Student: The target is ribonuclease P protein component from unclassified Elusimicrobiota: MKKFSFPGSARLRGRKIFEFVFDKGTKVSTRDLVMWFCLPGSETAADTRPASRGSGGRTAEMGLVVSKKTGGAVRRNRLKRLMREAFRLSKAALTDGTRIIVYPKAGCGIKNLSDARNAMNAVWARAKIKKC

The starting nanobody, numbered sequentially, is: QVQLVESGGGLVQAGDSLRLSCAASGRTSRILTMGWFRQAPGKERERVASIFLVEDTTDYADSVKGRFTISRDNAKRTLYLQMNTLKPEDTAVYYCAADTFLGDTYWGQGTQVTVSS

The two are predicted to dock like this:
């Protein structure tokens, strides 16, 4: 049984596919964000998720890790909402099957949806993962 | 999936220095945070120092600020705790710990530090 957790630790729960992204994915960093990513069909990637029945593909997916060092609960929850909404509005720009994990840096200047979208666009551009 | 092995504990006198090491092996790419905890007899385990590997930033308990320094050697996958100006109240078993992005926490077996007056 686990007896503690680190103060300020960020946690990402859940999916086996994000284990793969951490193990084999590519890391990029910008002023506001750190991101890990895997593209579909990469020789360094294994996609173990079954194909969806009745549909032809899958959209990009994001895991989100927000450290307690980012701020108090109100700040963290607002940041989570902004980042998720920014991703929802922007994910069509990513190649189908792309999987990302996003980590907003402590002290990042993301205050509103426009900031969140700009930060995502910047790290996606640096990673060169947008559709042509 | 992650193994942690501490070393460097021992018996020292007040005012002395000691350096603890923690060797990490296994799936270390998943580690988000590493740190040192300690537990004195009859007391709860307490955090001493943490290092956040993504941003390479550190955090310390108030009781050790200015005396202890946490650091890491990425090439050797080793975490260090430099403990200067040791006091009898620093006497404890010191544990290395690692927390992963997936919420798993791994602990070493601990190393005894005893500071005599």
């Amino acid at each position: 049984m686990k007896k503690f957790s680190f103060p300020g630790s960020a946690r990402l729960r859940g999916r086996k596919i994000f284990e793969f992204v951490f193990d084999k994915g590519t890391k990029v960093s910008t002023r506001d964000l750190v991101m890990w990513f895997c593209l579909p069909g990469s020789e360094t990637a294994a996609d173990t998720r079954p194909a969806s029945r009745g549909s032809g593909g899958r959209t990009a997916e994001m895991g989100l890790v927000v450290s307690k060092k980012t701020g108090g609960a109100v700040r963290r929850n607002r940041l989570k909402r902004l980042m998720r909404e920014a991703f929802r509005l922007s994910k069509a720009a990513l190649t189908d099957g792309t999987r990302i994990i996003v980590y907003p840096k402590a002290g990042c200047g993301i205050k509103n949806l426009s900031d969140a979208r700009n930060a995502m666009n910047a790290v996606w551009a640096r990673a060169k993962i947008k559709k042509c | 999936q992650v193994q942690l092995v501490e070393s460097g504990g021992g018996l020292v006198q007040a005012g002395d220095s000691l350096r603890l090491s923690c060797a990490a092996s296994g799936r270390t790419s998943r580690i988000l945070t590493m740190g040192w905890f300690r537990q004195a007899p009859g007391k709860e385990r307490e955090r001493v120092a943490s290092i956040f590997l993504v941003e390479d930033t550190t955090d310390y308990a108030d009781s050790v600020k200015g005396r202890f320094t946490i650091s890491r050697d990425n090439a050797k996958r080793t975490l260090y705790l430099q403990m200067n100006t040791l006091k009898p109240e620093d006497t404890a078993v010191y544990y290395c710990a690692a927390d992963t992005f997936l919420g798993d926490t791994y602990w070493g077996q601990g190393t005894q530090v005893t500071v005599s007056s």

Tutor: Every structure and binding effect we discuss is predicted by computation, not measured.

Student: The first step edits the binder's Ser29 to Leu and Leu32 to Gln in CDR1, and Phe52 to Leu and Thr57 to Asp in CDR2. On the target, Ser29 grazes Phe22 and Asp23, Leu32 grazes Tyr103, Phe52 rests against Lys69, and Thr57 just reaches that lysine. Would this variant outcompete the starting design?

Tutor: Plausibly it would, by the predictions, so it becomes our reference. Leu29 settles against the target's Phe22, Gln32 meets Ser9 and hydrogen-bonds to the Ala10 backbone, and Asp57 forms a salt bridge with Lys69. Leu52 makes only glancing contacts. The new pairings suit their partners, but no single edit can take the credit.

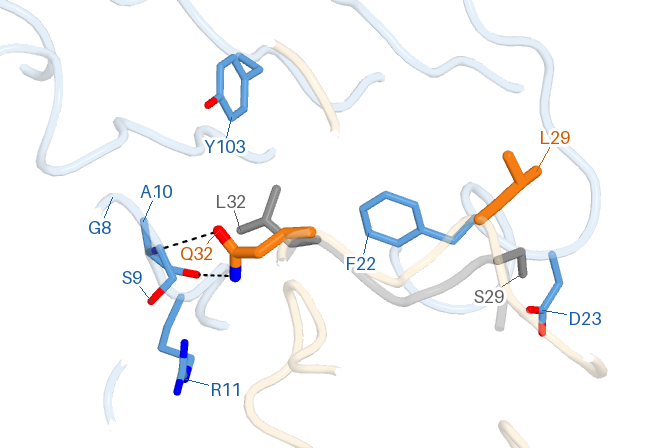
Binder edits Leu32 to Gln and Ser29 to Leu near target Ser9, Ala10 and Phe22, with old side chains gray, new ones orange and target residues blue. Only one of the repeated predictions is pictured each time, with dashes for its possible hydrogen bonds; some don't hold up in repeat predictions, and the text doesn't count them.

Student: Binder Leu52 skims the target's Gly8, Ser67, Lys69 and Tyr103. Is Leu52 to Met favourable or unfavourable?

Tutor: Favourable in the model, and the reference now carries it. Met52 lies against Gly8, perhaps because a flexible, unbranched chain can approach that loop closely. The binder's Arg30, Thr100 and Phe101 also gain contact with target Phe18, so the benefit may be partly indirect.

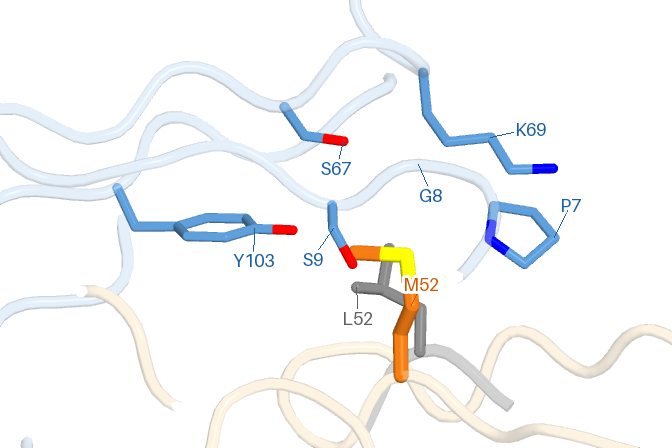
Leu52 to Met, with target Gly8, Ser67, Lys69 and Tyr103.

Student: In the binder's CDR3, Leu102 leans on Arg15 and Phe18 of a target helix. Does Leu102 to Ser weaken or strengthen binding?

Tutor: It is predicted to weaken it greatly, leaving no reliable binding pose. Serine is probably too small and polar to cover that surface.

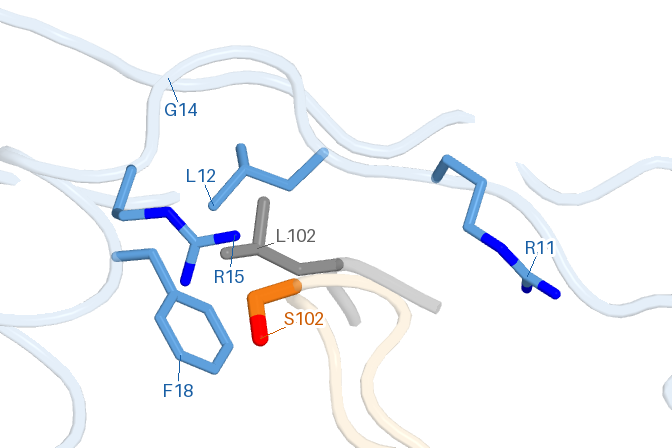
Leu102 to Ser, overlaid on the earlier design's pose, with target Arg15 and Phe18.

Student: Next are Arg30 to His, Ser50 to Thr and Phe101 to Leu. Binder Arg30 touches the target's Phe18 and Phe22 and pairs with Asp23, while Ser50 touches Phe6. Phe101 sits among Phe18, Phe22, Trp36, Val65 and Tyr103, with a backbone hydrogen bond to Leu12. Would this beat the reference?

Tutor: No, it is expected to lose badly, and no dependable complex emerges. Removing a charge and an aromatic ring could both hurt, but their effects cannot be separated from that of Thr50.

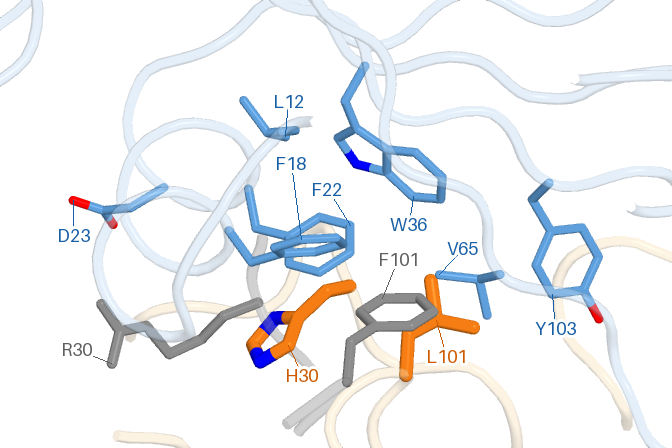
Phe101 to Leu and Arg30 to His, with target Phe22, Asp23, Trp36 and Tyr103.

Student: Binder Leu102 still rests on the target's Arg15 and Phe18. How does Leu102 to Trp rate?

Tutor: It is predicted to be favourable and joins the reference. Trp102 keeps both neighbours, adds the target's Leu12, Glu19 and Phe22, and hydrogen-bonds to the Leu12 backbone. Its broad ring and NH donor likely explain the order here: tryptophan above leucine, serine far behind. The gain comes despite some lost CDR1 contacts and binder Arg30 nearing the like-charged target Arg15.

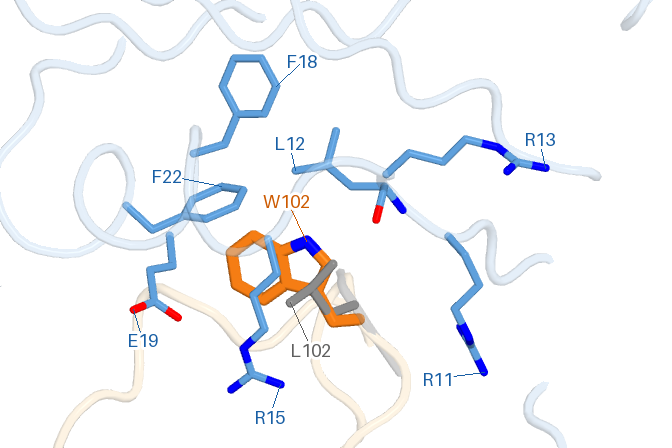
Leu102 to Trp, with target Leu12, Arg15, Phe18, Glu19 and Phe22.

Student: Binder Ala98, in CDR3, only brushes target Phe6. What does Ala98 to Thr do to binding?

Tutor: It weakens predicted binding sharply. Thr98 has no lasting target contact, binder Arg30 loses a salt bridge with target Glu19, and framework Arg47 leaves target Pro7. A branched side chain may disturb the loop, though the contacts do not establish why.

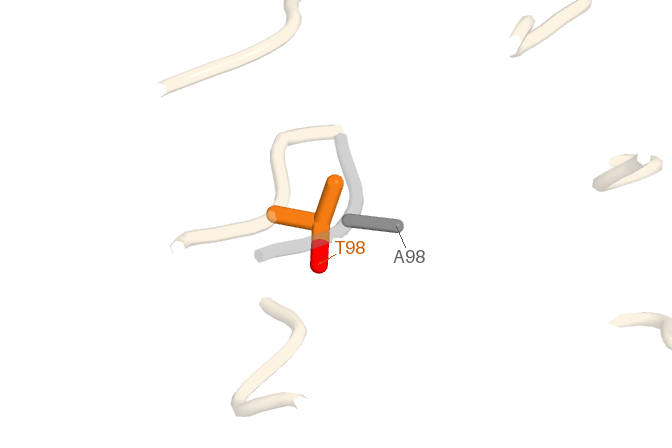
Ala98 to Thr, with no target residue close enough to be drawn.

Student: Binder Gln32 touches target Ser9 and hydrogen-bonds to the Ala10 backbone. Would Gln32 to Met outcompete the reference?

Tutor: No, it would plausibly lose by a wide margin, as the model finds no convincing pose. Methionine is similar in length but lacks the amide, which suggests that this site values polar bonding.

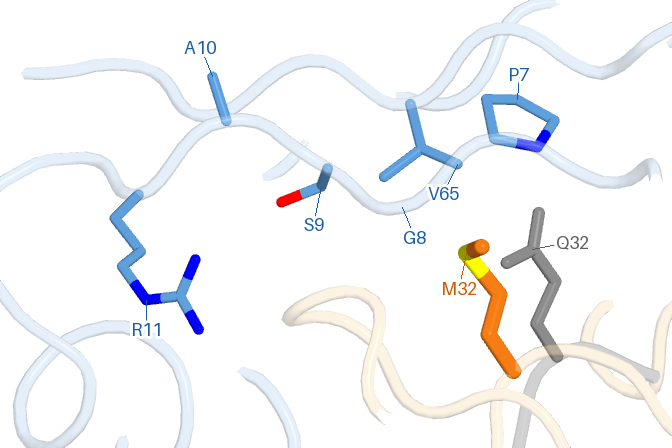
Gln32 to Met, with target Ser9, Ala10 and Arg11.

Student: Is Gln32 to His, at that same contact with the target's Ser9 and Ala10, favourable or unfavourable?

Tutor: Strongly unfavourable, as computed. His32 merely grazes the target's Gly8 and Tyr103. The binder also loses Thr33's hydrogen bond to Ser9, Met52's contact with Gly8 and Asp99's salt bridge with Arg11. Polarity alone seems insufficient; the rigid ring may fit less readily than glutamine.

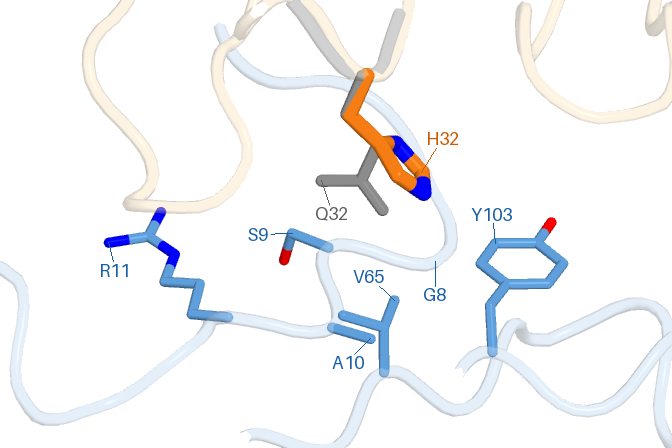
Gln32 to His, with target Gly8, Ser9, Ala10 and Tyr103.

Student: Binder Asp99, in CDR3, touches target Phe6 and forms that bridge with Arg11. Does Asp99 to Phe strengthen or weaken binding?

Tutor: The prediction is much weaker binding, without a trustworthy pose. A ring might seem a good partner for Phe6, but it removes the charge and probably crowds the loop.

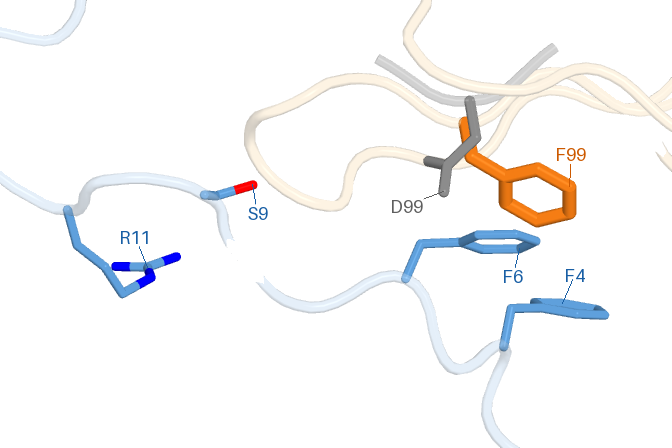
Asp99 to Phe, with target Phe6, Ser9 and Arg11.

Student: Would Asp99 to Lys, beside the same target Phe6 and Arg11, outdo the reference?

Tutor: No, it is expected to fall far short, again with no settled pose. Lysine puts a positive charge near Arg11, where repulsion is likely.

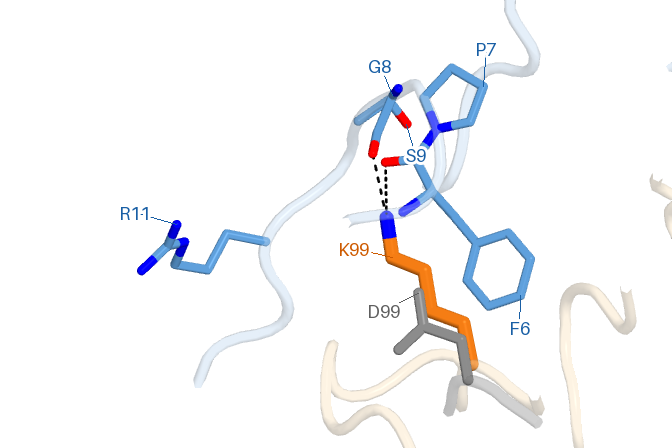
Asp99 to Lys, with target Phe6, Ser9 and Arg11.

Student: Now take Ala98 to Met, Asp99 to Trp and Phe101 to Ser. On the target, Ala98 brushes Phe6, Asp99 meets Phe6 and Arg11, and Phe101 contacts Leu12, Phe22, Trp36, Val65 and Tyr103. Favourable or unfavourable?

Tutor: Very unfavourable in the model, which cannot place the binder with confidence. Two positions gain bulk, an acid disappears and a hydrophobic patch loses its ring. Any of these could be responsible.

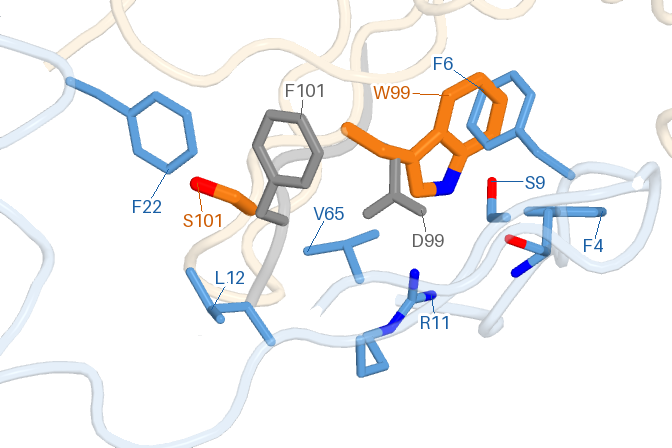
Phe101 to Ser and Asp99 to Trp, overlaid on the earlier design's pose, with target Phe6, Arg11, Phe22 and Val65.

Student: What about Thr33 to Ala, Met52 to Leu and Asp99 to Glu? Binder Thr33 touches target Phe6 and hydrogen-bonds to Ser9, Met52 lies against Gly8 and Lys69, and Asp99 meets Phe6 and Arg11. Weaker or stronger?

Tutor: Stronger, the predictions say, and all three enter the reference. Ala33 keeps Phe6, while Leu52 contacts Gly8, Ser9 and Lys69. Glu99 stays on Phe6 and hydrogen-bonds to Ser9, apparently taking over Thr33's role. The Arg11 bridge is gone, so it is not essential. Methionine's earlier advantage may depend on its neighbours, though these edits are not tested separately.

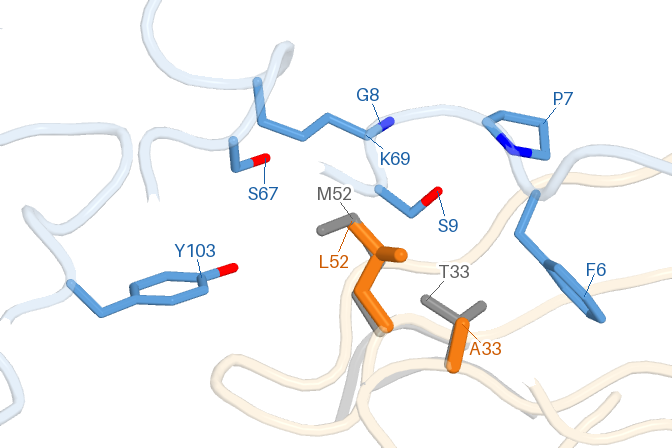
Met52 to Leu and Thr33 to Ala, with target Phe6, Gly8, Ser9 and Lys69.

Student: Consider Leu29 to Ser, Arg30 to Ser, Gln32 to His and Trp102 to Leu. On the target, Leu29 touches Phe22, Arg30 touches Glu19 and pairs with Asp23, Gln32 holds Ser9 and Ala10, and Trp102 spans Leu12 and the helix from Arg15 to Phe22. Would this outcompete the reference?

Tutor: No, it is predicted to lose heavily. Ser29 hydrogen-bonds to Asp23 and the Phe22 backbone, Ser30 touches Phe22, and His32 keeps the Ala10 bond this time. But Leu102 reaches only Leu12 and Glu19, and the binder loses Arg30's salt bridge and another between its Asp104 and target Arg15. The new hydrogen bonds seemingly cannot repay the combined losses.

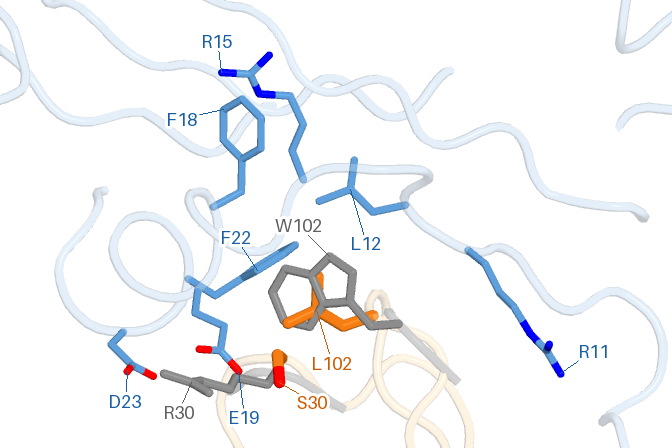
Trp102 to Leu and Arg30 to Ser, with target Leu12, Glu19, Phe22 and Asp23.

Student: Binder Arg30 touches target Glu19 and pairs with Asp23, but sits near the positive Arg15. Is Arg30 to Gly favourable?

Tutor: It is modelled as unfavourable. Gly30 hardly reaches the target's Phe22, and binder Phe101 loses contact with Trp36. Arginine's attraction to the acidic helix face probably outweighs any repulsion, and glycine may also loosen CDR1.

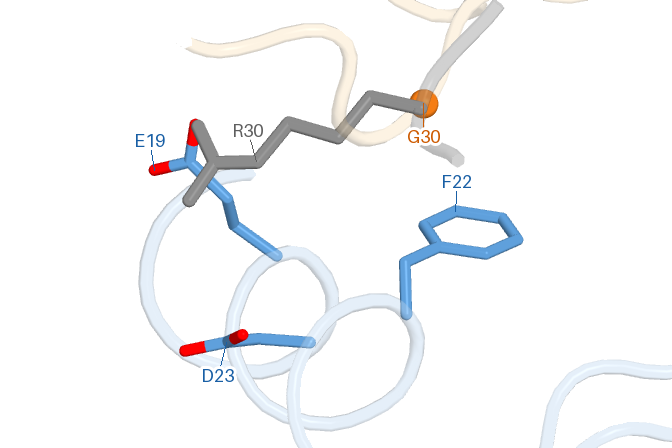
Arg30 to Gly, with target Glu19, Phe22 and Asp23.

Student: Binder Phe101 nestles among the target's Phe22, Trp36, Val65 and Tyr103, its backbone bonded to Leu12. Does Phe101 to Ala alone weaken or strengthen binding?

Tutor: It weakens computed binding drastically, and no credible pose remains. Alanine could still make the backbone bond, so the likely cause is losing the ring that fills this hydrophobic pocket.

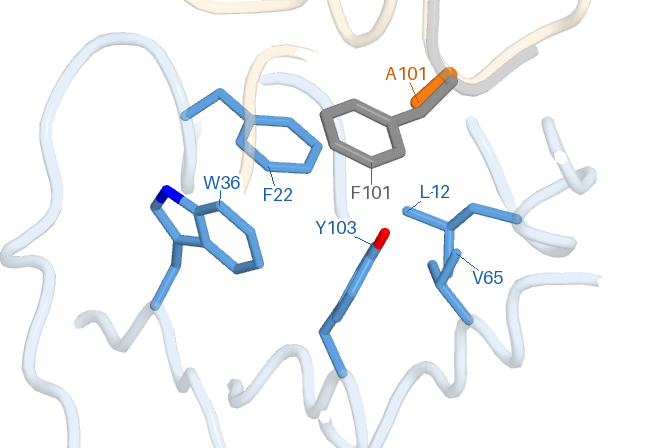
Phe101 to Ala, overlaid on the earlier design's pose, with target Phe22, Trp36, Val65 and Tyr103.

Student: Then come Glu55 to Thr, Asp57 to Ser, Gly103 to Met and Thr105 to Tyr. Binder Glu55 touches the target's Tyr103 and Lys105 and bonds to the Ala106 backbone, and Asp57 touches Lys69. In CDR3, Gly103 skims target Lys3 and Arg11, while Thr105 has no lasting contact. Would this beat the reference?

Tutor: No, it should trail far behind, with no reliable pose predicted. Two acids vanish from beside target lysines and CDR3 gains bulk; either change might explain it.

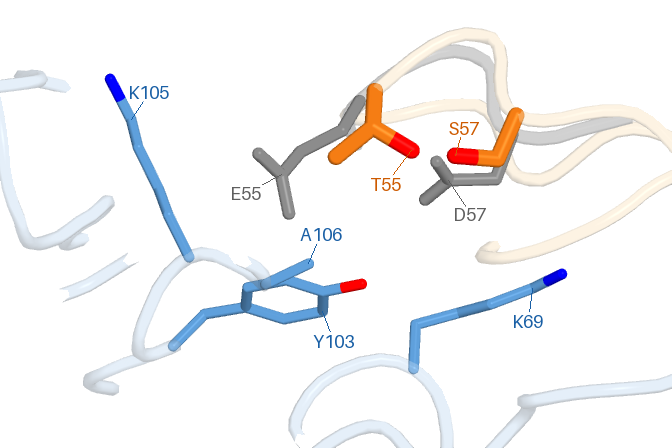
Glu55 to Thr and Asp57 to Ser, overlaid on the earlier design's pose, with target Lys69, Tyr103, Lys105 and Ala106.

Student: How do Leu52 to Asp, Phe101 to Ile, Trp102 to Leu and Asp104 to Glu rate together? On the target, Leu52 touches Gly8, Ser9 and Lys69, Phe101 fills the pocket by Trp36, Trp102 covers Leu12 and the helix, and Asp104 pairs with Arg15.

Tutor: They are predicted to be highly unfavourable, leaving the pose uncertain. Losing both aromatic rings is a reasonable suspect, but the other two edits may contribute.

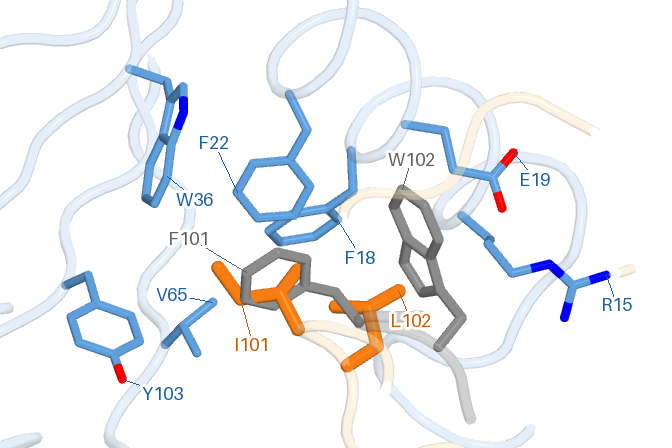
Phe101 to Ile and Trp102 to Leu, with target Phe18, Phe22, Trp36 and Tyr103.

Student: Which design comes out best overall?

Tutor: The reference set by Thr33 to Ala, Met52 to Leu and Asp99 to Glu. It also carries Leu29, Gln32, Asp57 and Trp102, has a confidently modelled interface, and is predicted to bind far better than the start.

Its sequence is: QVQLVESGGGLVQAGDSLRLSCAASGRTLRIQAMGWFRQAPGKERERVASILLVEDDTDYADSVKGRFTISRDNAKRTLYLQMNTLKPEDTAVYYCAAETFWGDTYWGQGTQVTVSS

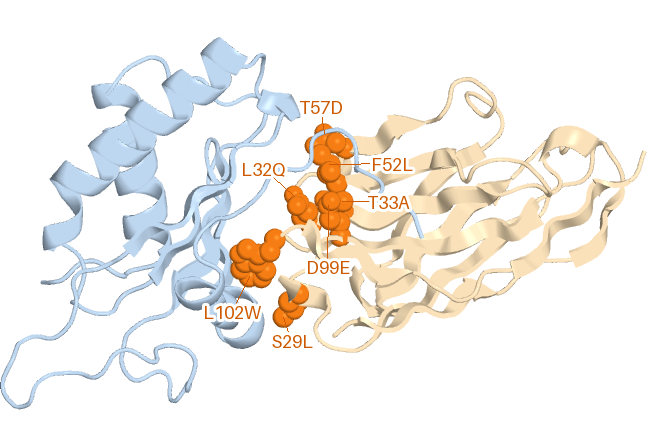
The whole final complex, with the target pale blue, the binder pale orange and side chains that differ from the start as orange spheres.

Student: So what does this target want from a binder?

Tutor: The predictions favour two neighbouring aromatics in CDR3: Phe101 in the pocket of target Phe22, Trp36, Val65 and Tyr103, and Trp102 across Leu12 and the adjoining helix. Along the target's loop from Phe6 to Ala10, they favour binder Gln32 for its backbone hydrogen bond, an acid at 99, and leucine or methionine at 52. Binder Arg30 suits the target's Glu19 and Asp23.

With less direct evidence, they favour keeping binder Glu55, Asp57 and Asp104 beside target Lys105, Lys69 and Arg15, along with framework Phe37 and Trp107 against target Phe4. They argue against shrinking binder positions 101 or 102, enlarging Ala98, replacing Gln32 or Arg30, and putting an aromatic or positive side chain at 99.